Student: The target is a ricin B lectin domain-containing protein from Streptomyces. Its site combines aromatic and aliphatic side chains on strands and loops with an extended stretch toward the N-terminus. The binder is an 86-residue minibinder.

Target: MRKNTRSRRVVTASTALLAGGVMLLPSPASARAVTADNAAPQISGGSFQIRNLQTGKCATLAGGRSTENNVELLQFSCDTDPSRRWRVTNWDGTSYQLVNVQTRKCATVAGGRSTENNVNLVQFTCDNDPSRRWRVTNWNGNSYQLVNVQTGKCATVAGGRSTENNIRLVQFTCDTDASRRWTLRLAGTASG

Starting binder: MTKKEFIDYLLNRLHIFLVASDINLKDVKITVIENAEPQEDNDETVVYINVNDTVIKVESPPENKKLLLKFKKSIADEIEEFEESQ

In silico complex, binder last:
């Protein structure tokens, strides 16, 4: 039996056909290269719960269904609702968009320009505006900061402490507070 | 969730981790190997992420190995849960 070998594959290729005592051959090993840059551009298959480190709650949209621009982002229990899920996608070399699975809208800062603390986060059409874009930074072994490209501010929960549902998400100075930090986990996994 | 969808998710997590850790993406090579035996992390320039018979091979300078192993540990429970669901 001739082995199949490929230059960039770990290959055990076997072809055998035996009458009477059928031996099923294993599938050969195969390899594909994914450059670090290419890993991001094909990020179409994953969605995340974006869970606040301080409060344990998930980023979502008020009401969970409206596709209108300027609907507020809130925290809510990390359940299986598609509005709790976000794609971290559209990598441009420095930043991502955060696209809601239910509404297909982008997380942004209300008005798109103010650098004030406590300006609301809202959903908006995923256009080219830098306020629709977020740097994911400062991984610490578990969590990240989400920094708005336009405003330089971090996504956080208003007040930073309440574990109630429907508390507004806002931008705030990127300090060391745990409410400025988020985990990105597969939707529907154990809470993390 | 299919294995292909889970691997795409892990590649997304890996990219986010690399970016958020200020690792130069040009220094990193990622290879997905299907129908493979699980691999051990014996080389200073390689970390393997094993998911059933799929191996994600991450090649990078040796100064990144400790951080890549920390990342690998951070996703271990998700991999275990996925494997149990198959």
């Amino acid at each position: 039996m001739r082995k199949n070998t490929r230059s960039r594959r770990v290959v055990t290729a076997s072809t055998a056909l035996l009458a009477g005592g059928v031996m099923l051959l294993p599938s050969p090993a195969s390899a594909r290269a994914v450059t670090a840059d290419n890993a991001a551009p094909q990020i179409s298959g994953g969605s995340f719960q974006i869970r606040n480190l301080q409060t344990g709650k998930c980023a979502t949209l008020a009401g969970g269904r409206s596709t209108e621009n300027n609907v507020e982002l809130l925290q809510f229990s990390c359940d299986t609702d598609p509005s709790r899920r976000w794609r971290v996608t559209n990598w441009d070399g420095t930043s991502y968009q955060l696209v809601n699975v239910q509404t297909r809208k982008c997380a942004t800062v209300a008005g798109g320009r103010s650098t004030e603390n406590n300006v609301n986060l809202v959903q908006f059409t995923c256009d080219n505006d830098p306020s629709r874009r977020w740097r994911v930074t400062n991984w610490n072994g578990n969590s990240y900061q989400l920094v708005n490209v336009q405003t330089g501010k971090c996504a956080t929960v208003a007040g930073g402490r309440s574990t109630e549902n429907n508390i507004r998400l806002v931008q705030f100075t990127c300090d060391t507070d745990a409410s400025r930090r988020w985990t990105l986990r597969l939707a529907g996994t154990a809470s993390g | 969730m299919t294995k292909k969808e889970f691997i795409d998710y892990l590649l997304n997590r890996l990219h986010i981790f690399l970016v958020a850790s200020d690792i130069n993406l040009k220094d990193v090579k990622i290879t997905v190997i299907e129908n493979a035996e699980p691999q051990e992390d014996n080389d200073e320039t390689v970390v393997y992420i094993n998911v059933n018979d799929t191996v994600i091979k991450v090649e990078s300078p040796p100064e990144n190995k400790k951080l890549l192993l920390k990342f690998k540990k951070s996703i271990a429970d998700e991999i275990e849960e996925f494997e149990e669901s198959q």

How do they meet?

Tutor: Every structure and binding effect here is inferred by computation, not measured. The binder's first helix lies against target F48, W91, Y96 and Y144, its first strand pairs with target S30, R32 and V34, and its second helix reaches target W139 and R185. Each variant makes one swap in the incumbent, the best binder so far.

Student: In the first helix, binder S21 only grazes target W139. What does S to T at position 21 do?

Tutor: The variant is predicted to bind more tightly and becomes the incumbent. T21 rests against target W139, and binder D77 gains a salt bridge to target R185. The added methyl probably gives the indole ring more surface to meet.

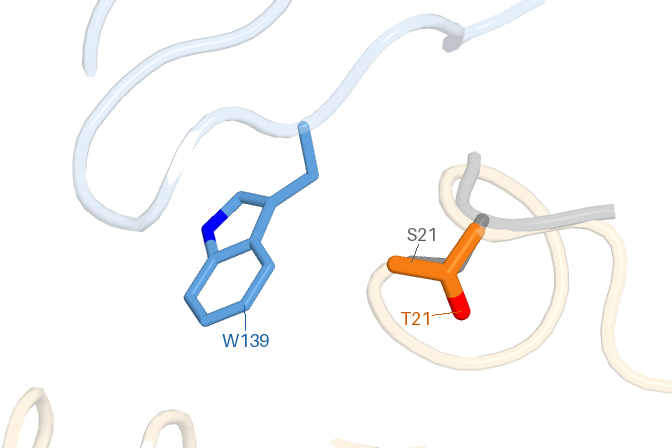
S to T at position 21 beside target W139, with the old side chain gray, the new one orange and target residues blue. These views use one predicted model apiece and draw its polar contacts as dashes; some don't hold up in repeat predictions, and the text doesn't count them.

Student: Binder L25, in a loop, touches target A36 and D37. What about L to V at position 25?

Tutor: Predicted binding is much weaker. V25 makes a backbone hydrogen bond to target N38, the binder moves, and its strand pairing slips two residues along the target. Leucine's reach may help hold that stretch in place.

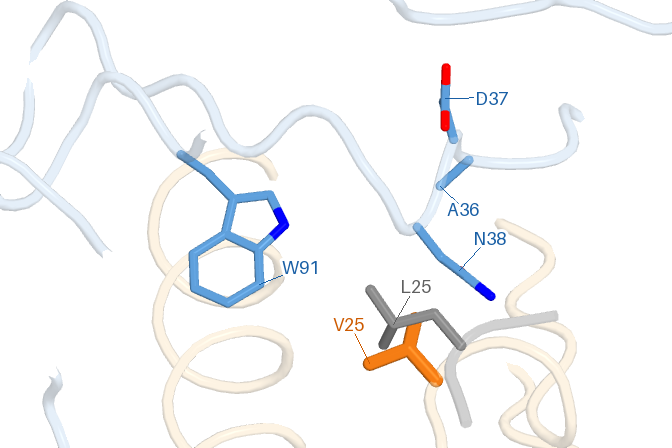
L to V at position 25, with target A36, D37, N38 and W91.

Student: On the first strand, binder E34 pairs backbone to backbone with target S30. And E to Q at position 34?

Tutor: This variant is predicted to bind more weakly. Q34 pairs with target R32 in a shifted pose, and the strand slips again. The negative charge may favor the original register, meaning which residues pair across the strands.

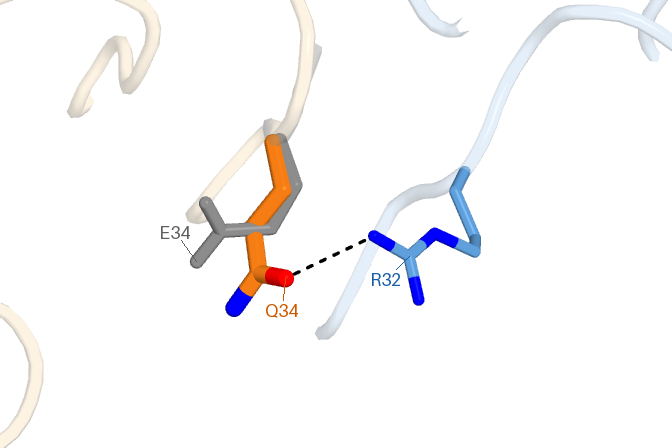
E to Q at position 34 near target R32, with the old binder laid onto the new pose.

Student: Binder A20, in the first helix, nestles against target V136, T137 and Y144 and shares a backbone bond with N138. How does A to Q at position 20 fare?

Tutor: It is predicted to bind far more weakly. Q20 touches target T137, W139 and Y144 and bonds to the W139 backbone, but binder T21 and L67 lose that tryptophan. Glutamine is probably too large for the space.

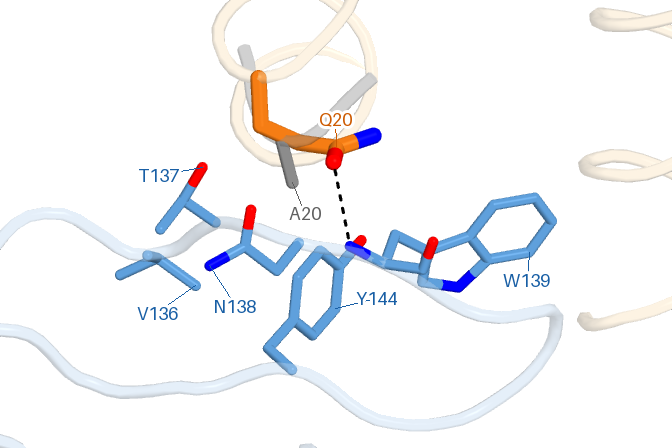
A to Q at position 20, with target V136, T137, N138, W139 and Y144.

Student: Back at binder E34, the partner of target S30, what about E to M at position 34?

Tutor: Weaker binding is predicted. M34 pairs with and leans on target R32 as the pose and register shift. Methionine is uncharged like glutamine, which fits a role for the charge.

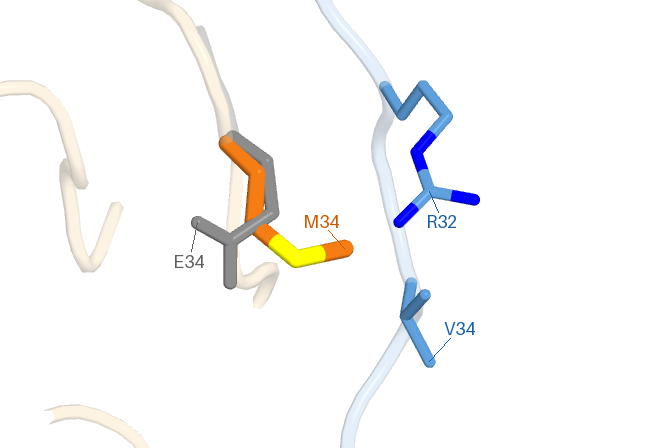
E to M at position 34 near target R32 and V34, with the old binder laid onto the new pose.

Student: In the first helix, binder H15 contacts target A39, W91 and Y96, hydrogen bonding to Y96. What follows from H to Y at position 15?

Tutor: The variant is expected to bind much more weakly. The binder repositions, and Y15 lies against target A40, F48 and L186 instead. The longer ring probably cannot reproduce histidine's fit and hydrogen bond.

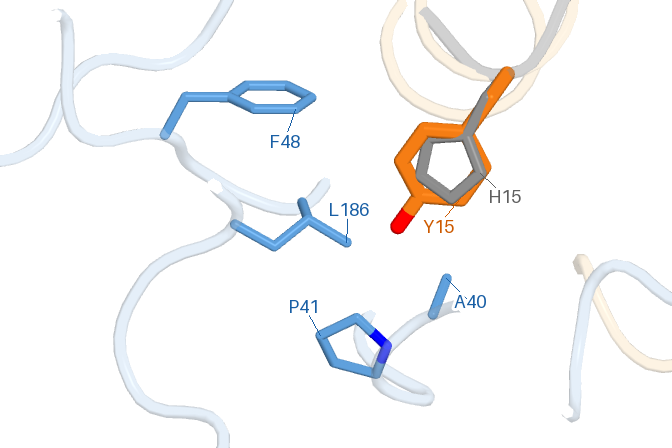
H to Y at position 15 with target A40, P41, F48 and L186, the old binder laid onto the new pose.

Student: And L to R at position 25, where the binder's leucine meets target A36 and D37?

Tutor: It is predicted to bind far more weakly. No reliable arrangement of the complex emerges, so there are no contacts to explain why.

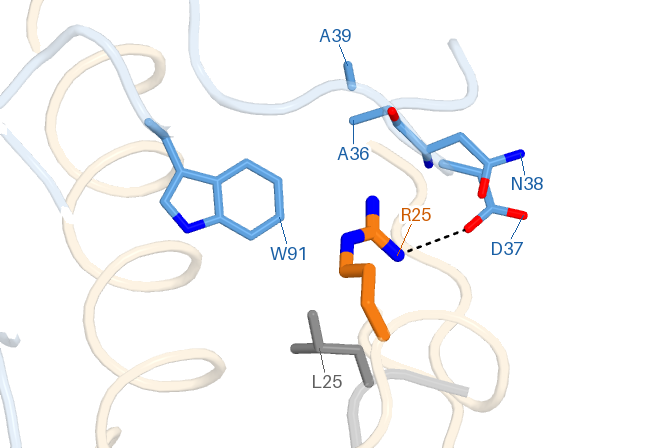
L to R at position 25, with target A36, D37, N38, A39 and W91.

Student: What does L to K at position 25 do at that same contact?

Tutor: Modelled binding is again much weaker. K25 keeps target A36 but not D37, and binder H15 stops packing against target Y96. Taken with valine and arginine, this suggests the position needs both reach and a nonpolar tip.

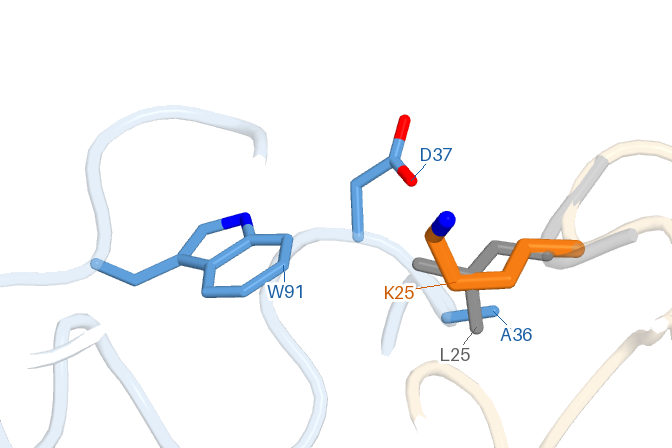
L to K at position 25, with target A36, D37 and W91.

Student: Binder N12, in the first helix, touches target I43 and F48 and hydrogen bonds to the V88 backbone. How about N to I at position 12?

Tutor: This one is predicted to bind much more weakly. I12 meets target A40, P41, I43 and F48, while binder D77 and E78 lose contacts with target R185. Isoleucine's side chain cannot hydrogen bond, and nonpolar contact apparently does not compensate.

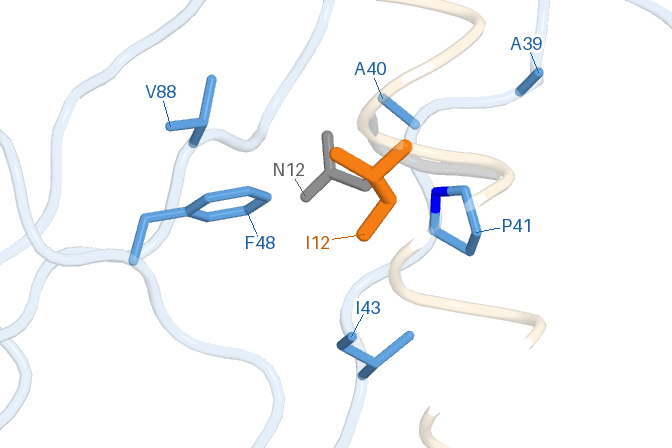
N to I at position 12, with target A39, A40, P41, I43, F48 and V88.

Student: What about E to Y at position 34, putting a ring where the binder pairs with target S30?

Tutor: The prediction is far weaker binding. Y34 pairs with target R32 and lies against R32 and V34, and the original strand bonds are lost. Once more, removing the glutamate seems to let the register slip.

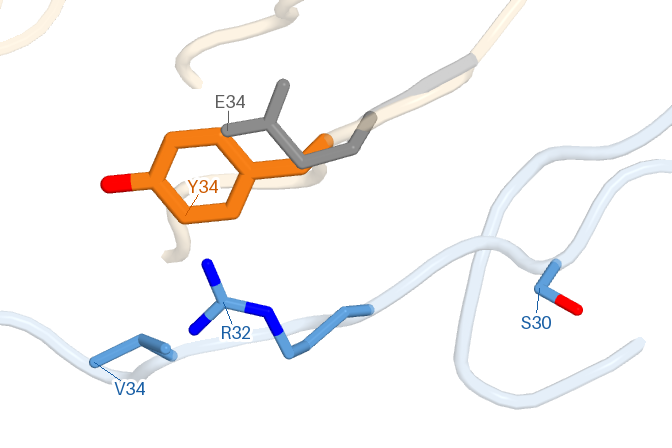
E to Y at position 34, with target S30, R32 and V34.

Student: Binder E5, early in the first helix, has no lasting target contact. What does E to Q at position 5 do?

Tutor: The variant is predicted to bind more weakly. Q5 has no regular partner either, yet the binder moves and loses its strand bonds to target R32 and V34. Local contacts do not explain this.

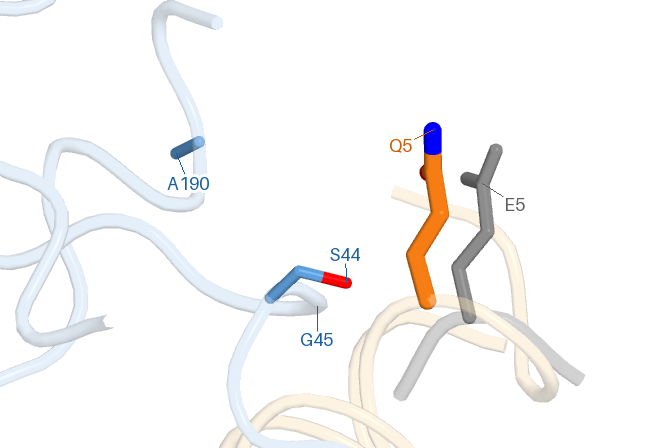
E to Q at position 5, with target S44, G45 and A190.

Student: Binder F17, in the first helix, rests on target W139. And F to Q at position 17?

Tutor: Computed binding is weaker. Q17 still touches target W139 and adds a hydrogen bond to Y144, but an amide probably suits the indole less well than a phenyl ring does.

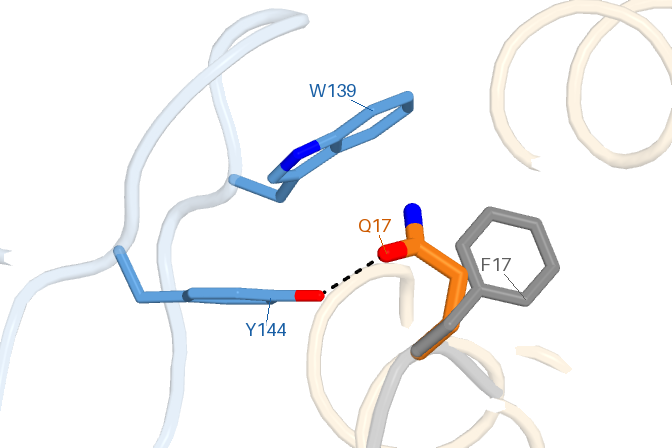
F to Q at position 17, with target W139 and Y144.

Student: In the same helix, binder D8 just brushes target R32. How does D to E at position 8 fare?

Tutor: It is predicted to bind more weakly. The longer E8 keeps the charge and skims target P41, Q42 and I43. Such faint contacts offer no clear reason.

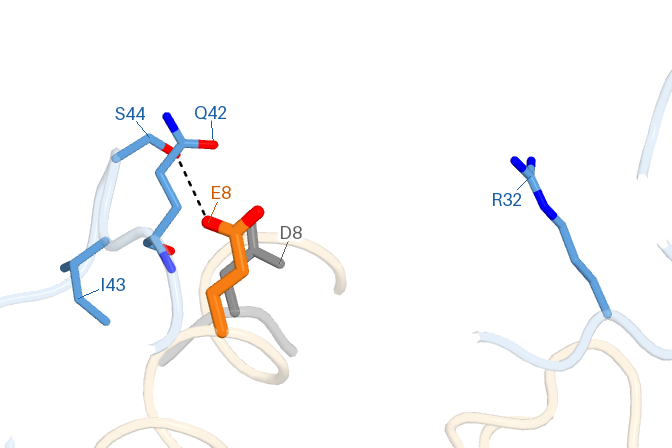
D to E at position 8, with target R32, Q42, I43 and S44.

Student: Binder F71, in the second helix, scarcely reaches target W139. What about F to I at position 71?

Tutor: Weaker binding is expected, although I71 settles against target W139 and binder F17 gains contact with target Y144. Those gains do not explain the result; perhaps phenylalanine supports the binder's own core better.

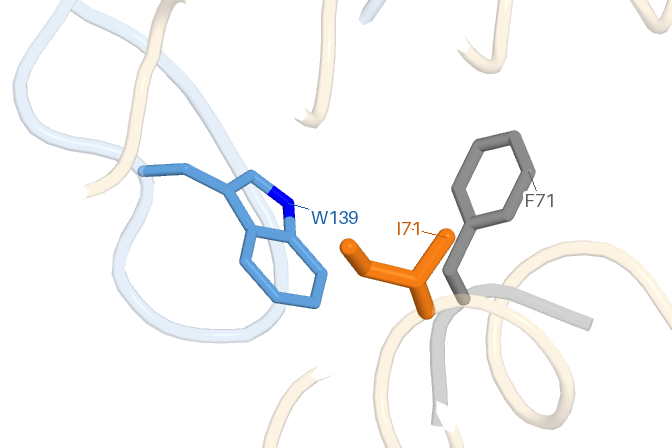
F to I at position 71, beside target W139.

Student: Binder I7, in the first helix, makes only glancing contact with target R32. What comes of I to D at position 7?

Tutor: The variant is predicted to bind more tightly and becomes the incumbent, carrying D7 along with T21. D7 has no persistent target contact, so the cause is unclear. A negative charge may suit the target's arginine-rich N-terminal region from a distance.

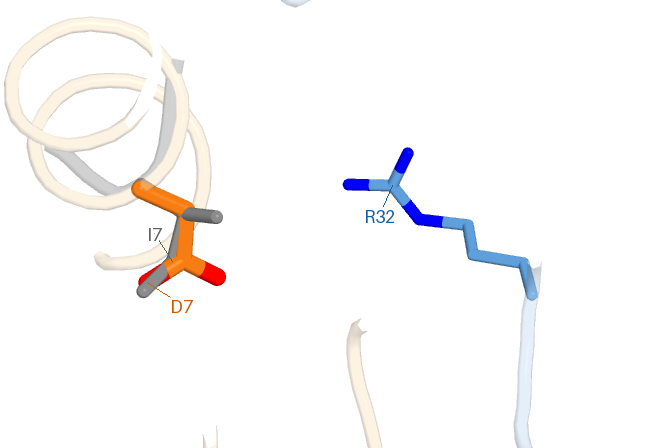
I to D at position 7, with target R32.

Student: In the second helix, binder E78 touches target R185 and T189, forms a salt bridge with R185 and bonds to the L186 backbone. And E to R at position 78?

Tutor: Predicted binding is much weaker, and the binder cannot be placed with confidence. The likely cause is that attraction to target R185 turns into repulsion.

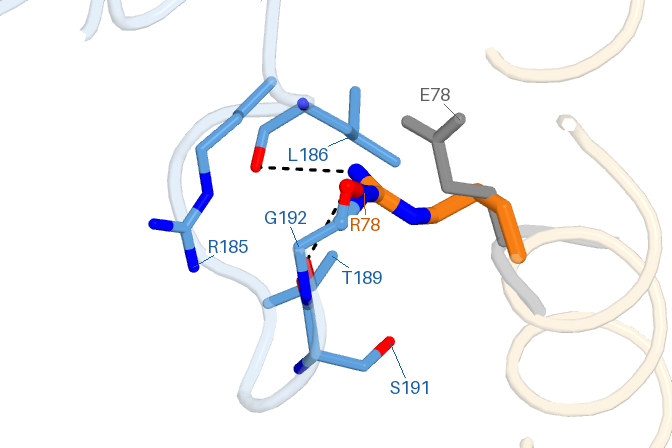
E to R at position 78, with target R185, L186, T189, S191 and G192.

Student: Returning to the binder's phenyl ring on target W139, what does F to Y at position 17 do?

Tutor: It is predicted to bind more weakly. Y17 keeps target W139, but the pose changes: binder A20 loses target T137 and N138, while binder E81 and F82 gain target R185 and L186. As with glutamine, a polar group seems unwelcome here.

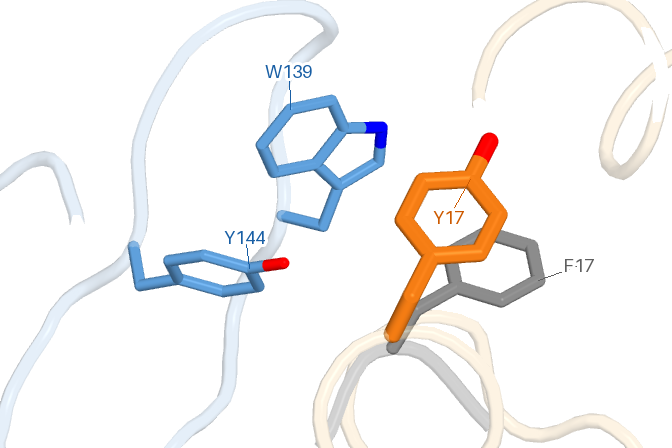
F to Y at position 17, with target W139 and Y144.

Student: And A to G at position 20, removing the binder's methyl from among target V136, T137 and Y144?

Tutor: This variant is predicted to bind far more weakly. G20 makes backbone bonds to target N138 and W139 but loses the packing, and glycine may also loosen the helix. Since glutamine also fares poorly, the space seems sized for a methyl.

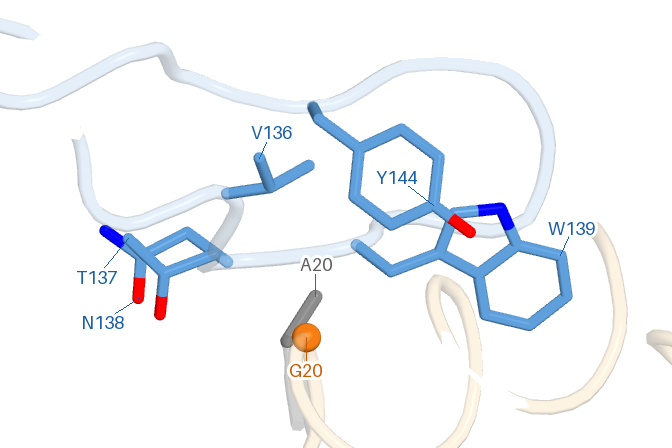
A to G at position 20, with target V136, T137, N138, W139 and Y144.

Student: Which design is best overall?

Tutor: The incumbent with S to T at position 21 and I to D at position 7. It is predicted to bind more tightly than the start, with a confidently modelled interface.

Final binder: MTKKEFDDYLLNRLHIFLVATDINLKDVKITVIENAEPQEDNDETVVYINVNDTVIKVESPPENKKLLLKFKKSIADEIEEFEESQ

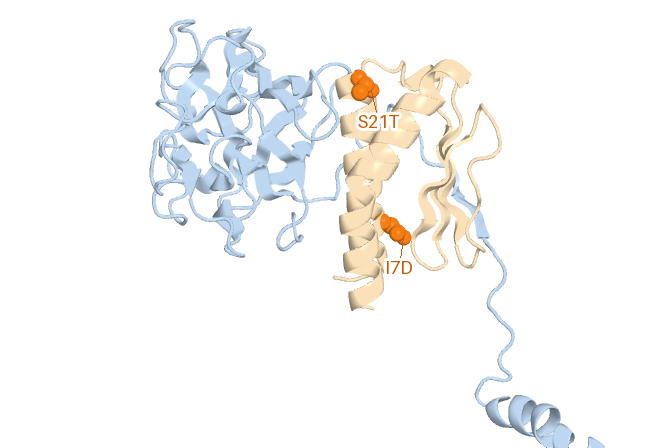
The final complex, with the target pale blue, the binder pale orange and the side chains that differ from the start as orange spheres.

Student: What does this target want from a binder?

Tutor: The predictions favor a closely fitted first helix. Binder I16 sits among target F48, V88, Y96 and Y144, though no swap tests it. Around it, the binder does best with hydrogen-bonding N12 and H15, a small A20, and F17 and T21 offering nonpolar surface to target W139.

Elsewhere in the binder, they favor leucine at 25 against target A36, glutamate at 34 with the original strand register, and an acid at 78 facing target R185. Binder D7, E5, D8 and F71 are also preferred, despite little direct contact.

They argue against resizing the side chain at 20, adding polarity at 17, shortening 25 or making it positive, and reversing the charge at 78. A new contact alone is a poor guide, since several variants gain one and are still predicted to bind more weakly.